Refining a minibinder against a LuxR-type protein

The target is an HTH luxR-type domain-containing protein from Vibrionaceae: MKDVLEIIEKIRMAESKDELGNILGEMTSVIGLEYYLLGHTKAESMLSSETTIIDNYPSAWRNTYKSEKLVKHDPSVEYCLSRSSPISWHQLRERPLKHSQKDFMLQAHESGLKAGFCIPLHGAKSEFCMINFGSSCDDTAHIDSAILKAQIVAPALFDKMAQLKKRADISLTKRETECLLWVSEGKSSWETSVIIGCSERTVVFHLTNAMSKLGCANRYQAVSKAIILGLIRPAI

The starting design is an 84-residue minibinder: MDFTIPASMLKIASAGGRSLFIANVDVSYVDRNGNDRVAPFPFPLIVDNDDDDDDDDDAEFAALFALAFAMHLAKRRVEEAERQ

Predicted complex (target, then binder):
């Protein structure tokens, strides 16, 4: 229990996704397991979603999962999206699974994901988090104890992920941000230049730089992407 | 109510360790009156990569997780609409 409380304090102090990855690794070791995967997604009323994965799963498994599009056959994802209770992978195998889902569980087991569990977390406004811990050792003796410890930590991980999503990875300058905000308000480059006190050509340069940083072909795509990435917040 | 939810996604853009995909999610079902229905949902998916050097494989892995969530939300939206 002291180790769990110490991990919660480390989560509260974490300032980056990389720090959370290190803490997840520490948590995994504390509960006697080997692998972790945290998936966090937040959707805004079917307008868009933002998803982050933090994991140390084997690369070969990740490649197989992608190439065979296994997500639609993954019963842990199906279970966790509709349920609030944790489930061990052993318990998941005992559920009434489709043939393709049974094949998935066998394939994951053969790939080194042999014993483990999933913790679903559901927030308000279409926010979802799924936290997995697992091992290549097929010993299930300590899984129930590990679930209890992870369940105590899981809400702190969920809250921290939501907190960190406010930070952008793309760095827009103050002028680029100002120009995009006025475009989002329906202002032309000329109108924006009058508002912020520069030439129209200067506004065009800032918008072009913002478009380049965001990988967009036009300013309205750049506004949309900047809003989605949390780089600007337009007035309602 | 039983749903069939075919879905596809297409990568649109990448910048700064993030990728944008557009998912096309179709919720197919038979309603309470026995009528065949299809409800389409285009859904932007923004995913973080762990690797800023960009490996499309890392972005696609995260996008598959996001797609499963989008399919779930689309299903819930149809279920709510059908309760009315």
């Amino acid at each position: 229990m002291k180790d769990v409380l110490e991990i919660i304090e480390k989560i509260r102090m974490a300032e980056s996704k990389d720090e959370l990855g290190n803490i997840l690794g520490e948590m995994t070791s504390v509960i006697g397991l080997e692998y972790y995967l945290l998936g966090h997604t937040k959707a805004e009323s079917m307008l868009s979603s933002e998803t982050t994965i933090i994991d140390n799963y084997p690369s070969a498994w990740r490649n197989t999962y992608k190439s065979e599009k296994l997500v639609k056959h993954d019963p842990s994802v199906e279970y966790c999206l509709s349920r609030s209770s944790p489930i061990s992978w052993h318990q998941l195998r005992e559920r009434p699974l489709k043939h393709s889902q049974k094949d998935f569980m066998l394939q994951a087991h053969e790939s080194g994901l042999k014993a483990g569990f999933c913790i679903p977390l559901h927030g308000a406004k279409s926010e979802f988090c799924m936290i997995n811990f697992g091992s290549s050792c097929d010993d299930t003796a300590h899984i129930d104890s590990a679930i209890l410890k992870a369940q105590i930590v899981a809400p702190a991980l969920f809250d921290k992920m939501a907190q960190l999503k406010k930070r952008a990875d793309i760095s827009l300058t103050k002028r680029e941000t100002e120009c995009l905000l006025w475009v989002s308000e329906g202002k032309s480059s000329w109108e924006t230049s009058v508002i912020i006190g520069c030439s129209e050509r200067t506004v065009v340069f800032h918008l072009t730089n913002a478009m380049s940083k965001l990988g967009c072909a036009n300013r309205y795509q750049a506004v949309s992407k900047a809003i989605i990435l949390g780089l600007i917040r337009p007035a309602i | 109510m039983d749903f069939t939810i075919p879905a596809s996604m297409l990568k649109i853009a990448s910048a700064g360790g993030r990728s944008l995909f557009i998912a096309n999610v179709d919720v197919s079902y038979v309603d309470r009156n026995g009528n065949d229905r299809v409800a389409p949902f285009p859904f932007p998916l923004i995913v973080d990569n762990d690797d800023d050097d960009d490996d499309d494989d890392d972005a696609e892995f995260a996008a598959l997780f996001a797609l499963a969530f989008a399919m779930h939300l689309a299903k819930r939206r149809v279920e709510e609409a059908e309760r009315q």

The site has two parts. The binder's third strand pairs with an exposed strand edge at target Ser49 and Thr51. Beside it, the binder's helix covers a mostly hydrophobic patch that includes target Leu37, Ile53, Tyr65, Leu81 and Phe128, bordered by the charged Asp55, Arg62 and Lys66.

All structures and binding outcomes here are computed predictions, not laboratory measurements. Each step is compared with the parent sequence, the best design up to that point.

Step 1 makes D57W/L73N in the helix, and predicted affinity falls sharply. Binder Asp57 forms a salt bridge with target Lys66, and binder Leu73 rests on target Met46. The variant gives up both the charge and the hydrophobic side chain, but it has no reliable bound structure to show which loss matters.

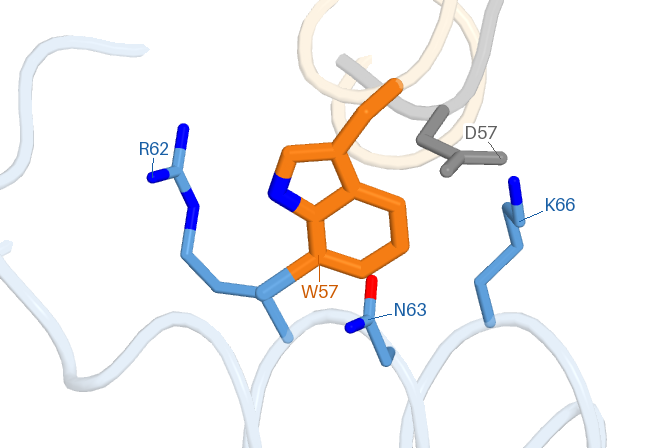
D57W with the old side chain in gray, the new one in orange, and target Arg62, Asn63 and Lys66 in blue. These views use one predicted model apiece and draw its polar contacts as dashes; the text goes by what most predictions agree on, which may be fewer bonds.

Step 2 tries A68G/F69Y, also in the helix. Predicted affinity falls. Binder position 68 only grazes the target either way. The new Tyr69 hydrogen-bonds to the backbone of target Ser126, but binder Phe65 loses contact with target Thr41 and Phe128, so the bond may come at the expense of packing.

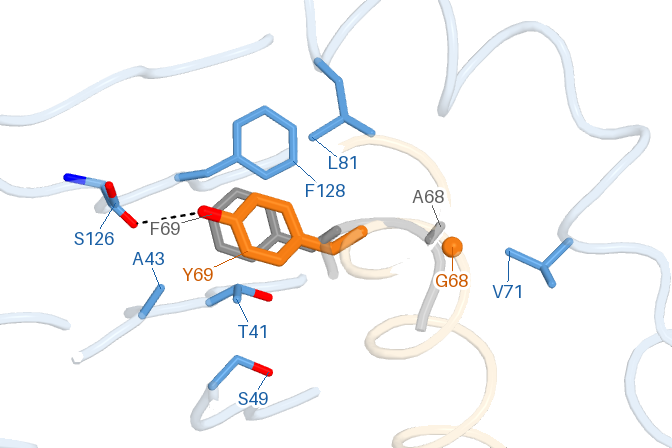
A68G/F69Y among target Thr41, Val71, Leu81, Ser126 and Phe128.

With E60D in step 3, predicted affinity falls steeply. Binder Glu60, on the helix, only brushes target Lys66 and Lys69, yet the variant cannot be placed with confidence. The contacts do not explain this, though aspartate is generally a poorer helix former than glutamate.

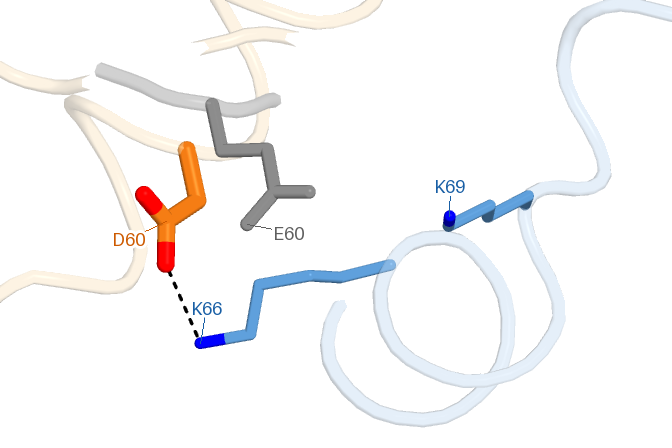
E60D beside target Lys66 and Lys69.

Step 4 introduces F61Y/L64Q in the helix, and predicted affinity rises. Like the phenylalanine before it, binder Tyr61 lies against target Ile53, Arg62 and Tyr65, and its hydroxyl adds a hydrogen bond to target Asp55. Binder Gln64 keeps leucine's contact with target Val71 and bonds to the backbone of target Lys66. Both seem suited to the patch's polar border, though their contributions cannot be separated. This becomes the parent sequence.

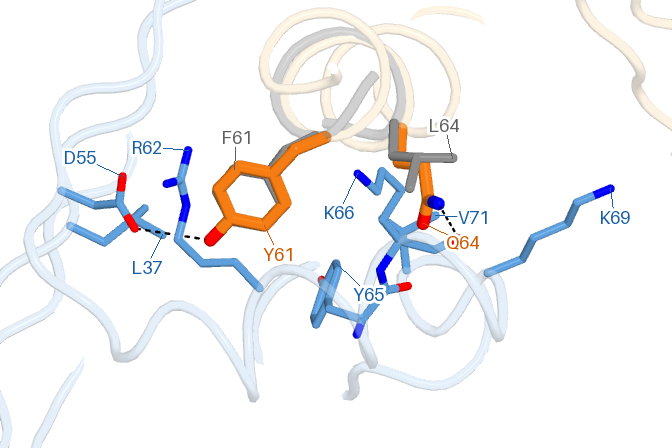
F61Y/L64Q with target Asp55, Arg62, Tyr65, Lys66 and Val71.

Step 5, P42W/A66L, brings a large fall in predicted affinity. Binder Pro42, on the pairing strand, scarcely meets target Met46, while binder Ala66, on the helix, sits against target Thr51. No dependable complex emerges. Leucine may be too bulky there, but the tryptophan could also be responsible.

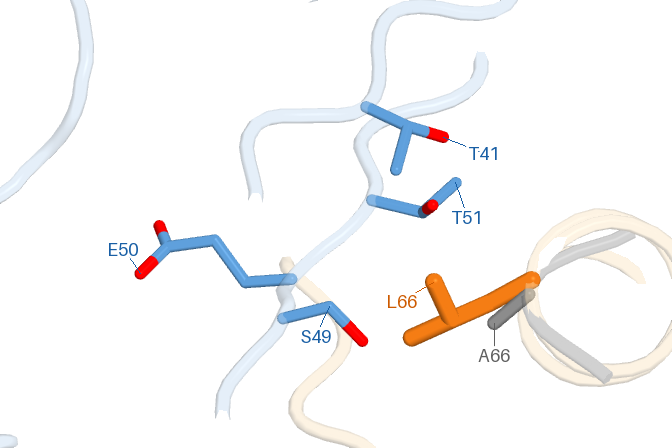
A66L near target Thr41, Ser49, Glu50 and Thr51.

In step 6, I12Y/R18M alters the first and second strands, and predicted affinity falls. Binder Tyr12 reaches target Ile227 and Pro234, where isoleucine had no lasting contact, and binder Met18 trades a salt bridge with target Glu50 for packing against target Ile228. Binder Pro44 also loses its backbone bond to target Ser49. The new contacts apparently do not repay these losses.

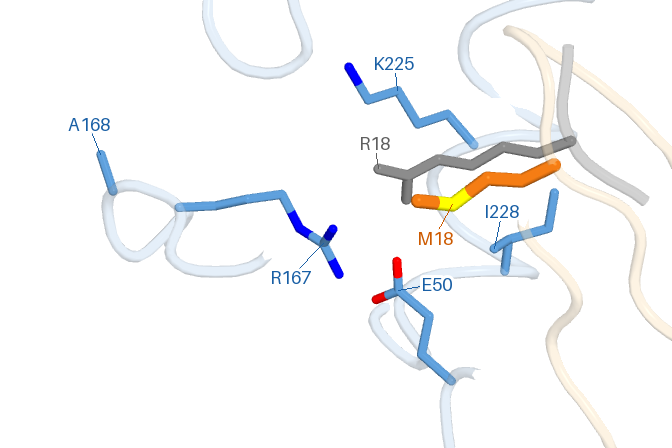
R18M with target Glu50, Lys225 and Ile228.

Step 7 combines V47T/A66E, and predicted affinity falls a long way. Binder Val47, on the pairing strand, skims the same target Thr51 that binder Ala66 rests on. The variant has no trustworthy placement, but crowding a charged glutamate into that space is a plausible cause.

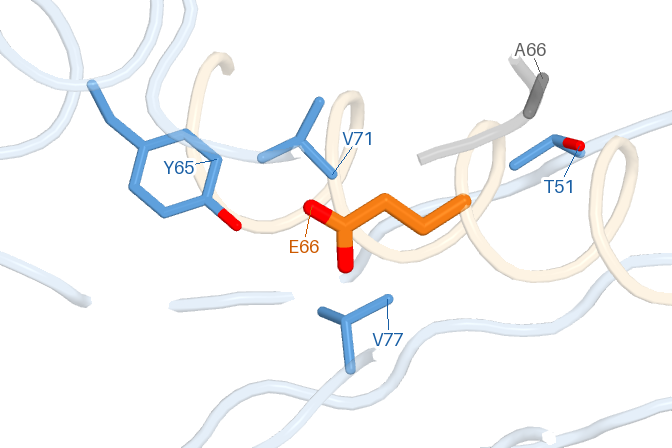
A66E laid onto the earlier design's pose, with target Thr51, Tyr65, Val71 and Val77.

Step 8 is the single substitution Y61Q. Predicted affinity falls sharply, and the binder's position becomes uncertain. Glutamine can form hydrogen bonds, but it lacks the broad ring that tyrosine and phenylalanine both lay against target Ile53, Arg62 and Tyr65. That ring is probably what this position needs most.

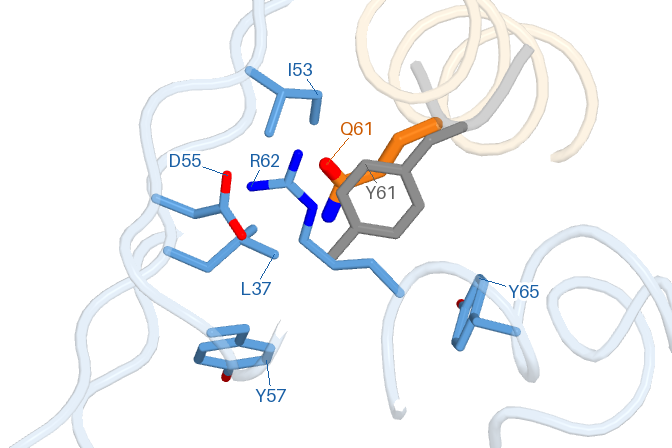
Y61Q among target Ile53, Asp55, Arg62 and Tyr65.

Step 9 puts P44N in the pairing strand, and predicted affinity rises. Proline has no backbone NH to donate. Binder Asn44 does, and it keeps the backbone bond to target Ser49 while adding one to target Leu47. Binder Phe41, Pro42 and Phe43 also settle against that leucine, suggesting that the benefit comes from longer strand pairing. The substitution joins the parent sequence.

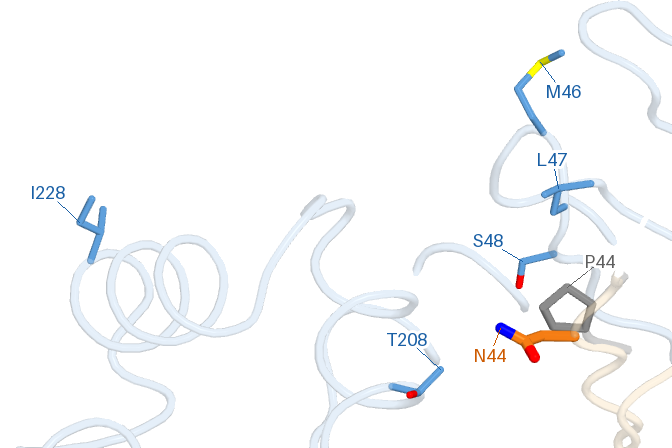
P44N alongside target Met46, Leu47 and Ser48.

D58N, in step 10, leaves predicted affinity about level. The salt bridge from this helix position to target Arg62 becomes a hydrogen bond, so a neutral polar partner seems to suffice. The parent sequence keeps Asp58.

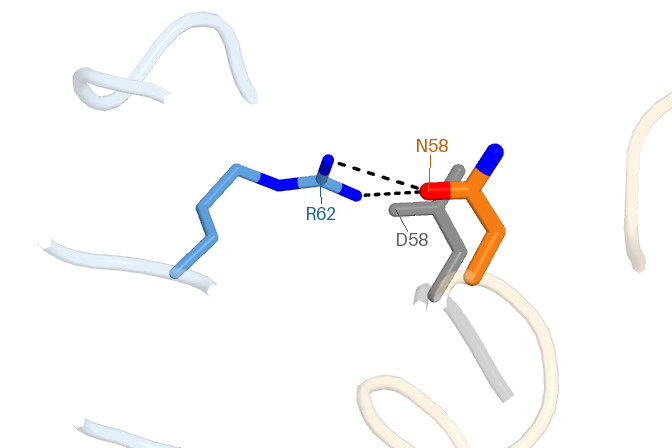
D58N next to target Arg62.

Step 11 tests Q64I/H72Y in the helix, and predicted affinity falls. Binder Ile64 cannot make glutamine's hydrogen bond to the backbone of target Lys66, and it loses touch with target Lys69. Binder Tyr72 retains histidine's hold on target Leu81 but not Ser82. Either loss could contribute.

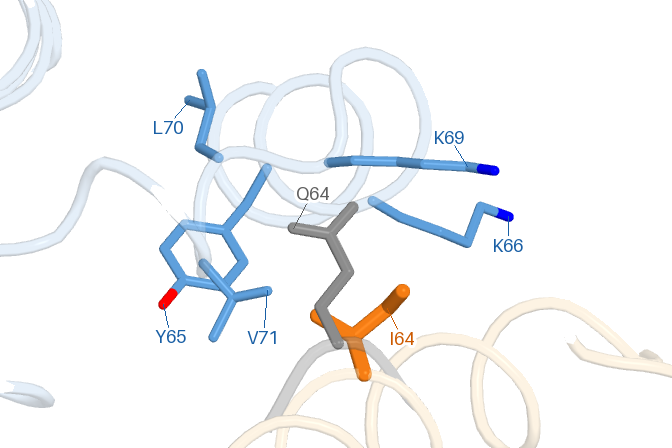
Q64I with target Tyr65, Lys66, Lys69 and Val71.

After S14L/D50Y in step 12, predicted affinity hardly moves. Neither original residue has a consistent partner in the parent sequence. Binder Leu14, on the first strand, now meets target Lys225 and Leu229, while binder Tyr50, in a loop, lies against target Lys17 and makes backbone bonds to target Ile53 and Asp55. However, the binder shifts and its Asp57 loses the salt bridge to target Lys66, perhaps cancelling the gains. Neither substitution is kept.

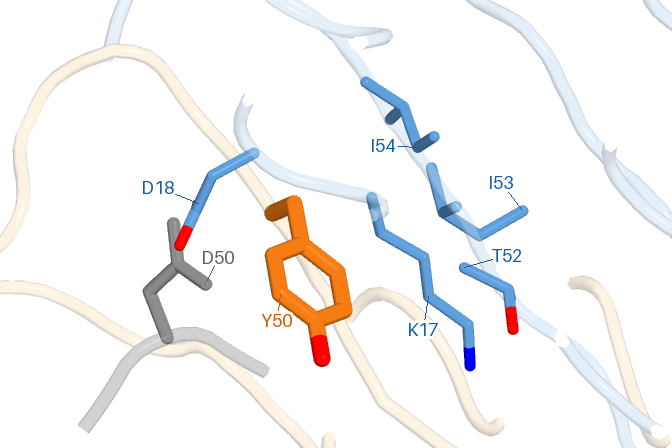
D50Y with the old binder laid onto the new pose, near target Lys17, Asp18, Thr52, Ile53 and Ile54.

Step 13 makes D48N/A68G, and predicted affinity rises. On the pairing strand, binder Asp48 has a salt bridge to target Lys17 but sits close to the negative charge of target Glu50. Asparagine gives up the bridge and hydrogen-bonds to target Glu50 and Thr52, with backbone pairing intact. Binder position 68 remains a marginal contact, so relief of repulsion is the likelier explanation, though it is not tested alone. Both substitutions enter the parent sequence.

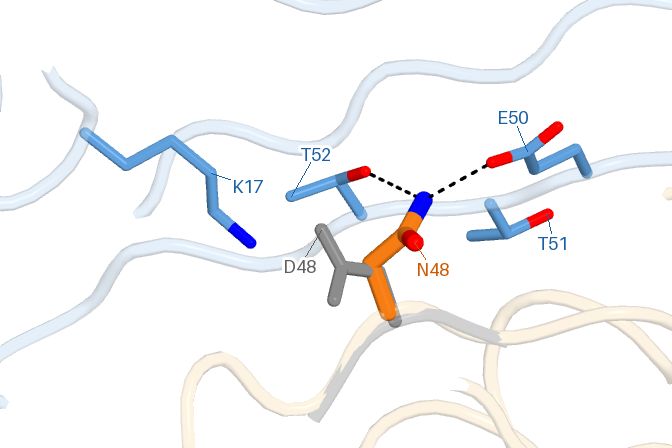
D48N with target Lys17, Glu50, Thr51 and Thr52.

Step 14 places G16E in a loop, with little change in predicted affinity. Where glycine had no regular contact, binder Glu16 touches target Thr173 and forms a salt bridge with target Lys213. It also approaches target Glu176, which may offset the attraction. Glycine stays.

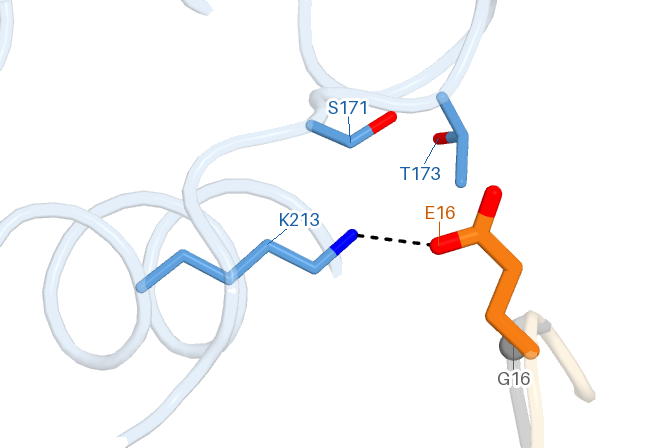
G16E near target Ser171, Thr173 and Lys213.

In step 15, A66G makes predicted affinity fall. Without its methyl group, this binder position hardly reaches target Thr51, and binder Phe65 rearranges its contacts. Glycine may also loosen the helix. Taken with the less clear-cut leucine and glutamate results, this suggests that alanine is about the size the space allows.

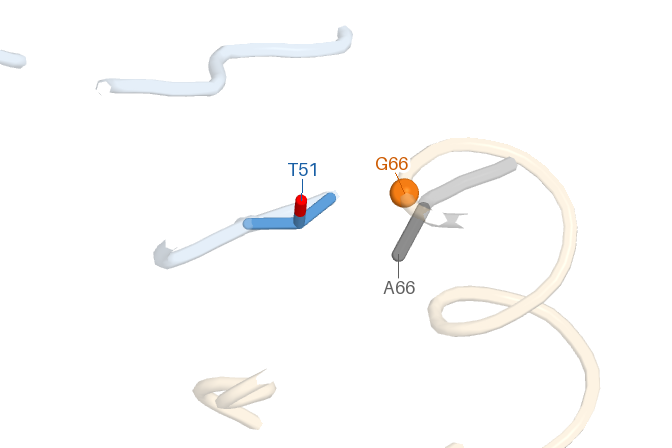
A66G opposite target Thr51.

Step 16, L73I, gives much the same predicted affinity. By now binder Leu73, on the helix, makes only glancing contact with target Met46, so little seems to be lost when isoleucine lets go. The parent sequence is unchanged.

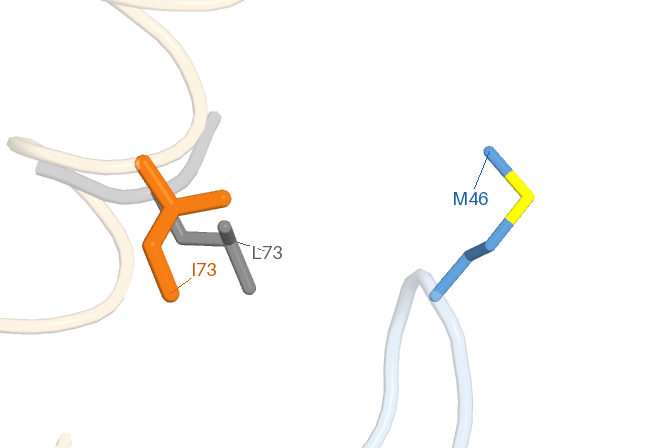
L73I beside target Met46.

Step 17 pairs a loop substitution with a helix one, N49V/F69Y, and predicted affinity falls. Binder Val49 just brushes target Lys17, where asparagine had no stable partner. Binder Tyr69 again bonds to the backbone of target Ser126, but loses phenylalanine's packing against target Thr51, Val77, Phe128 and Met130. As in step 2, the hydroxyl looks ill-suited to this hydrophobic spot, although neither step isolates it.

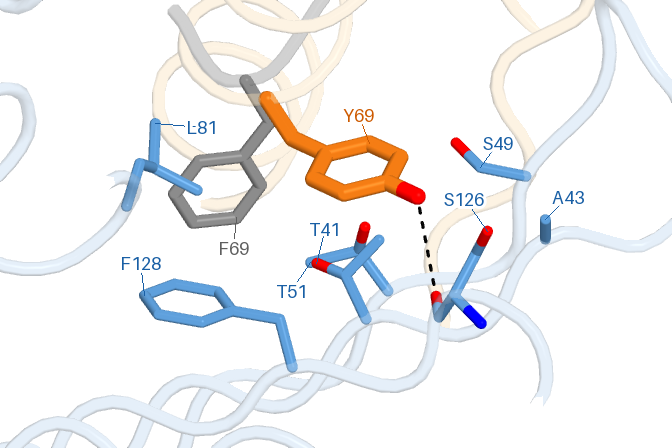
F69Y among target Thr41, Thr51, Leu81, Ser126 and Phe128.

With R18Y/D50H in step 18, predicted affinity holds roughly steady. Binder Tyr18 exchanges the salt bridge to target Glu50 for packing against target Lys225 and Leu229. Binder His50 sheds both aspartate's attraction to target Lys17 and its repulsion from target Asp18. The trades appear to balance, and neither is carried forward.

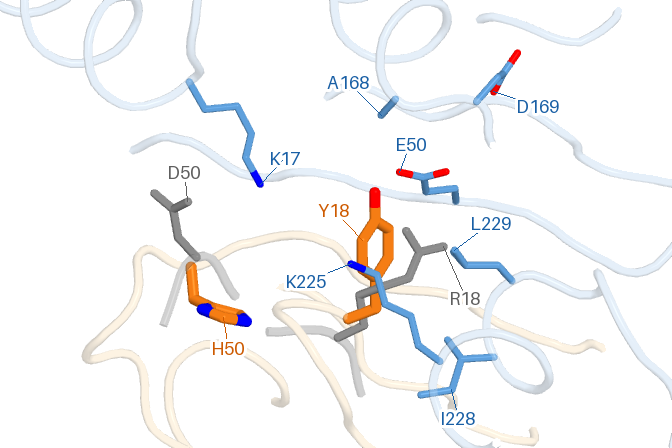
R18Y/D50H with target Lys17, Glu50, Lys225 and Leu229.

The best design comes from step 13 and carries P44N/D48N/F61Y/L64Q/A68G. Its predicted affinity is far above that of the start, and its interface is modelled with confidence.

Its sequence is: MDFTIPASMLKIASAGGRSLFIANVDVSYVDRNGNDRVAPFPFNLIVNNDDDDDDDDDAEYAAQFALGFAMHLAKRRVEEAERQ

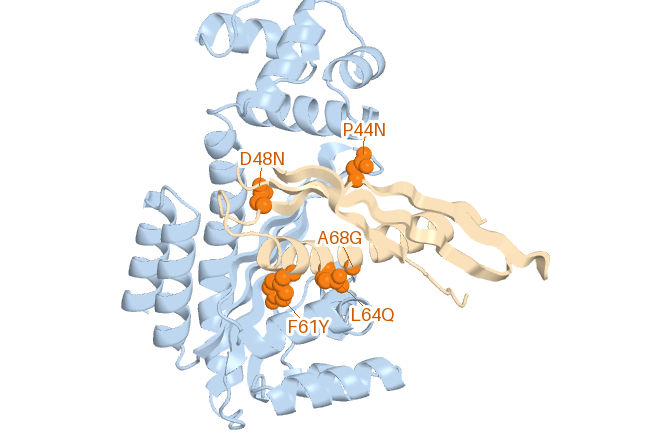
The whole final complex, with the target in pale blue, the binder in pale orange and side chains that differ from the start as orange spheres.

The predictions favor a binder that pairs with the target's strand edge and covers the neighboring patch with a helix. Binder positions 44, 46 and 48 carry the pairing with target Leu47, Ser49 and Thr51. Position 44 does better with asparagine than proline, probably for its backbone NH, and position 48 appears to prefer a neutral amide beside target Glu50.

On the binder's helix, aromatic rings at 61, 65 and 69 cover the patch. Tyrosine suits 61, within reach of target Asp55, while phenylalanine looks better at 69, and alanine fits at 66. At the border, the favored design has glutamine at 64, acidic Asp57 and Glu60 near target Lys66, and a polar partner for target Arg62 at 58.

The predictions argue against removing the ring at binder position 61, shortening Glu60, or making Ala66 smaller or, probably, larger. New contacts from outlying positions 12, 14, 16 and 18 bring no predicted gain in the variants tried.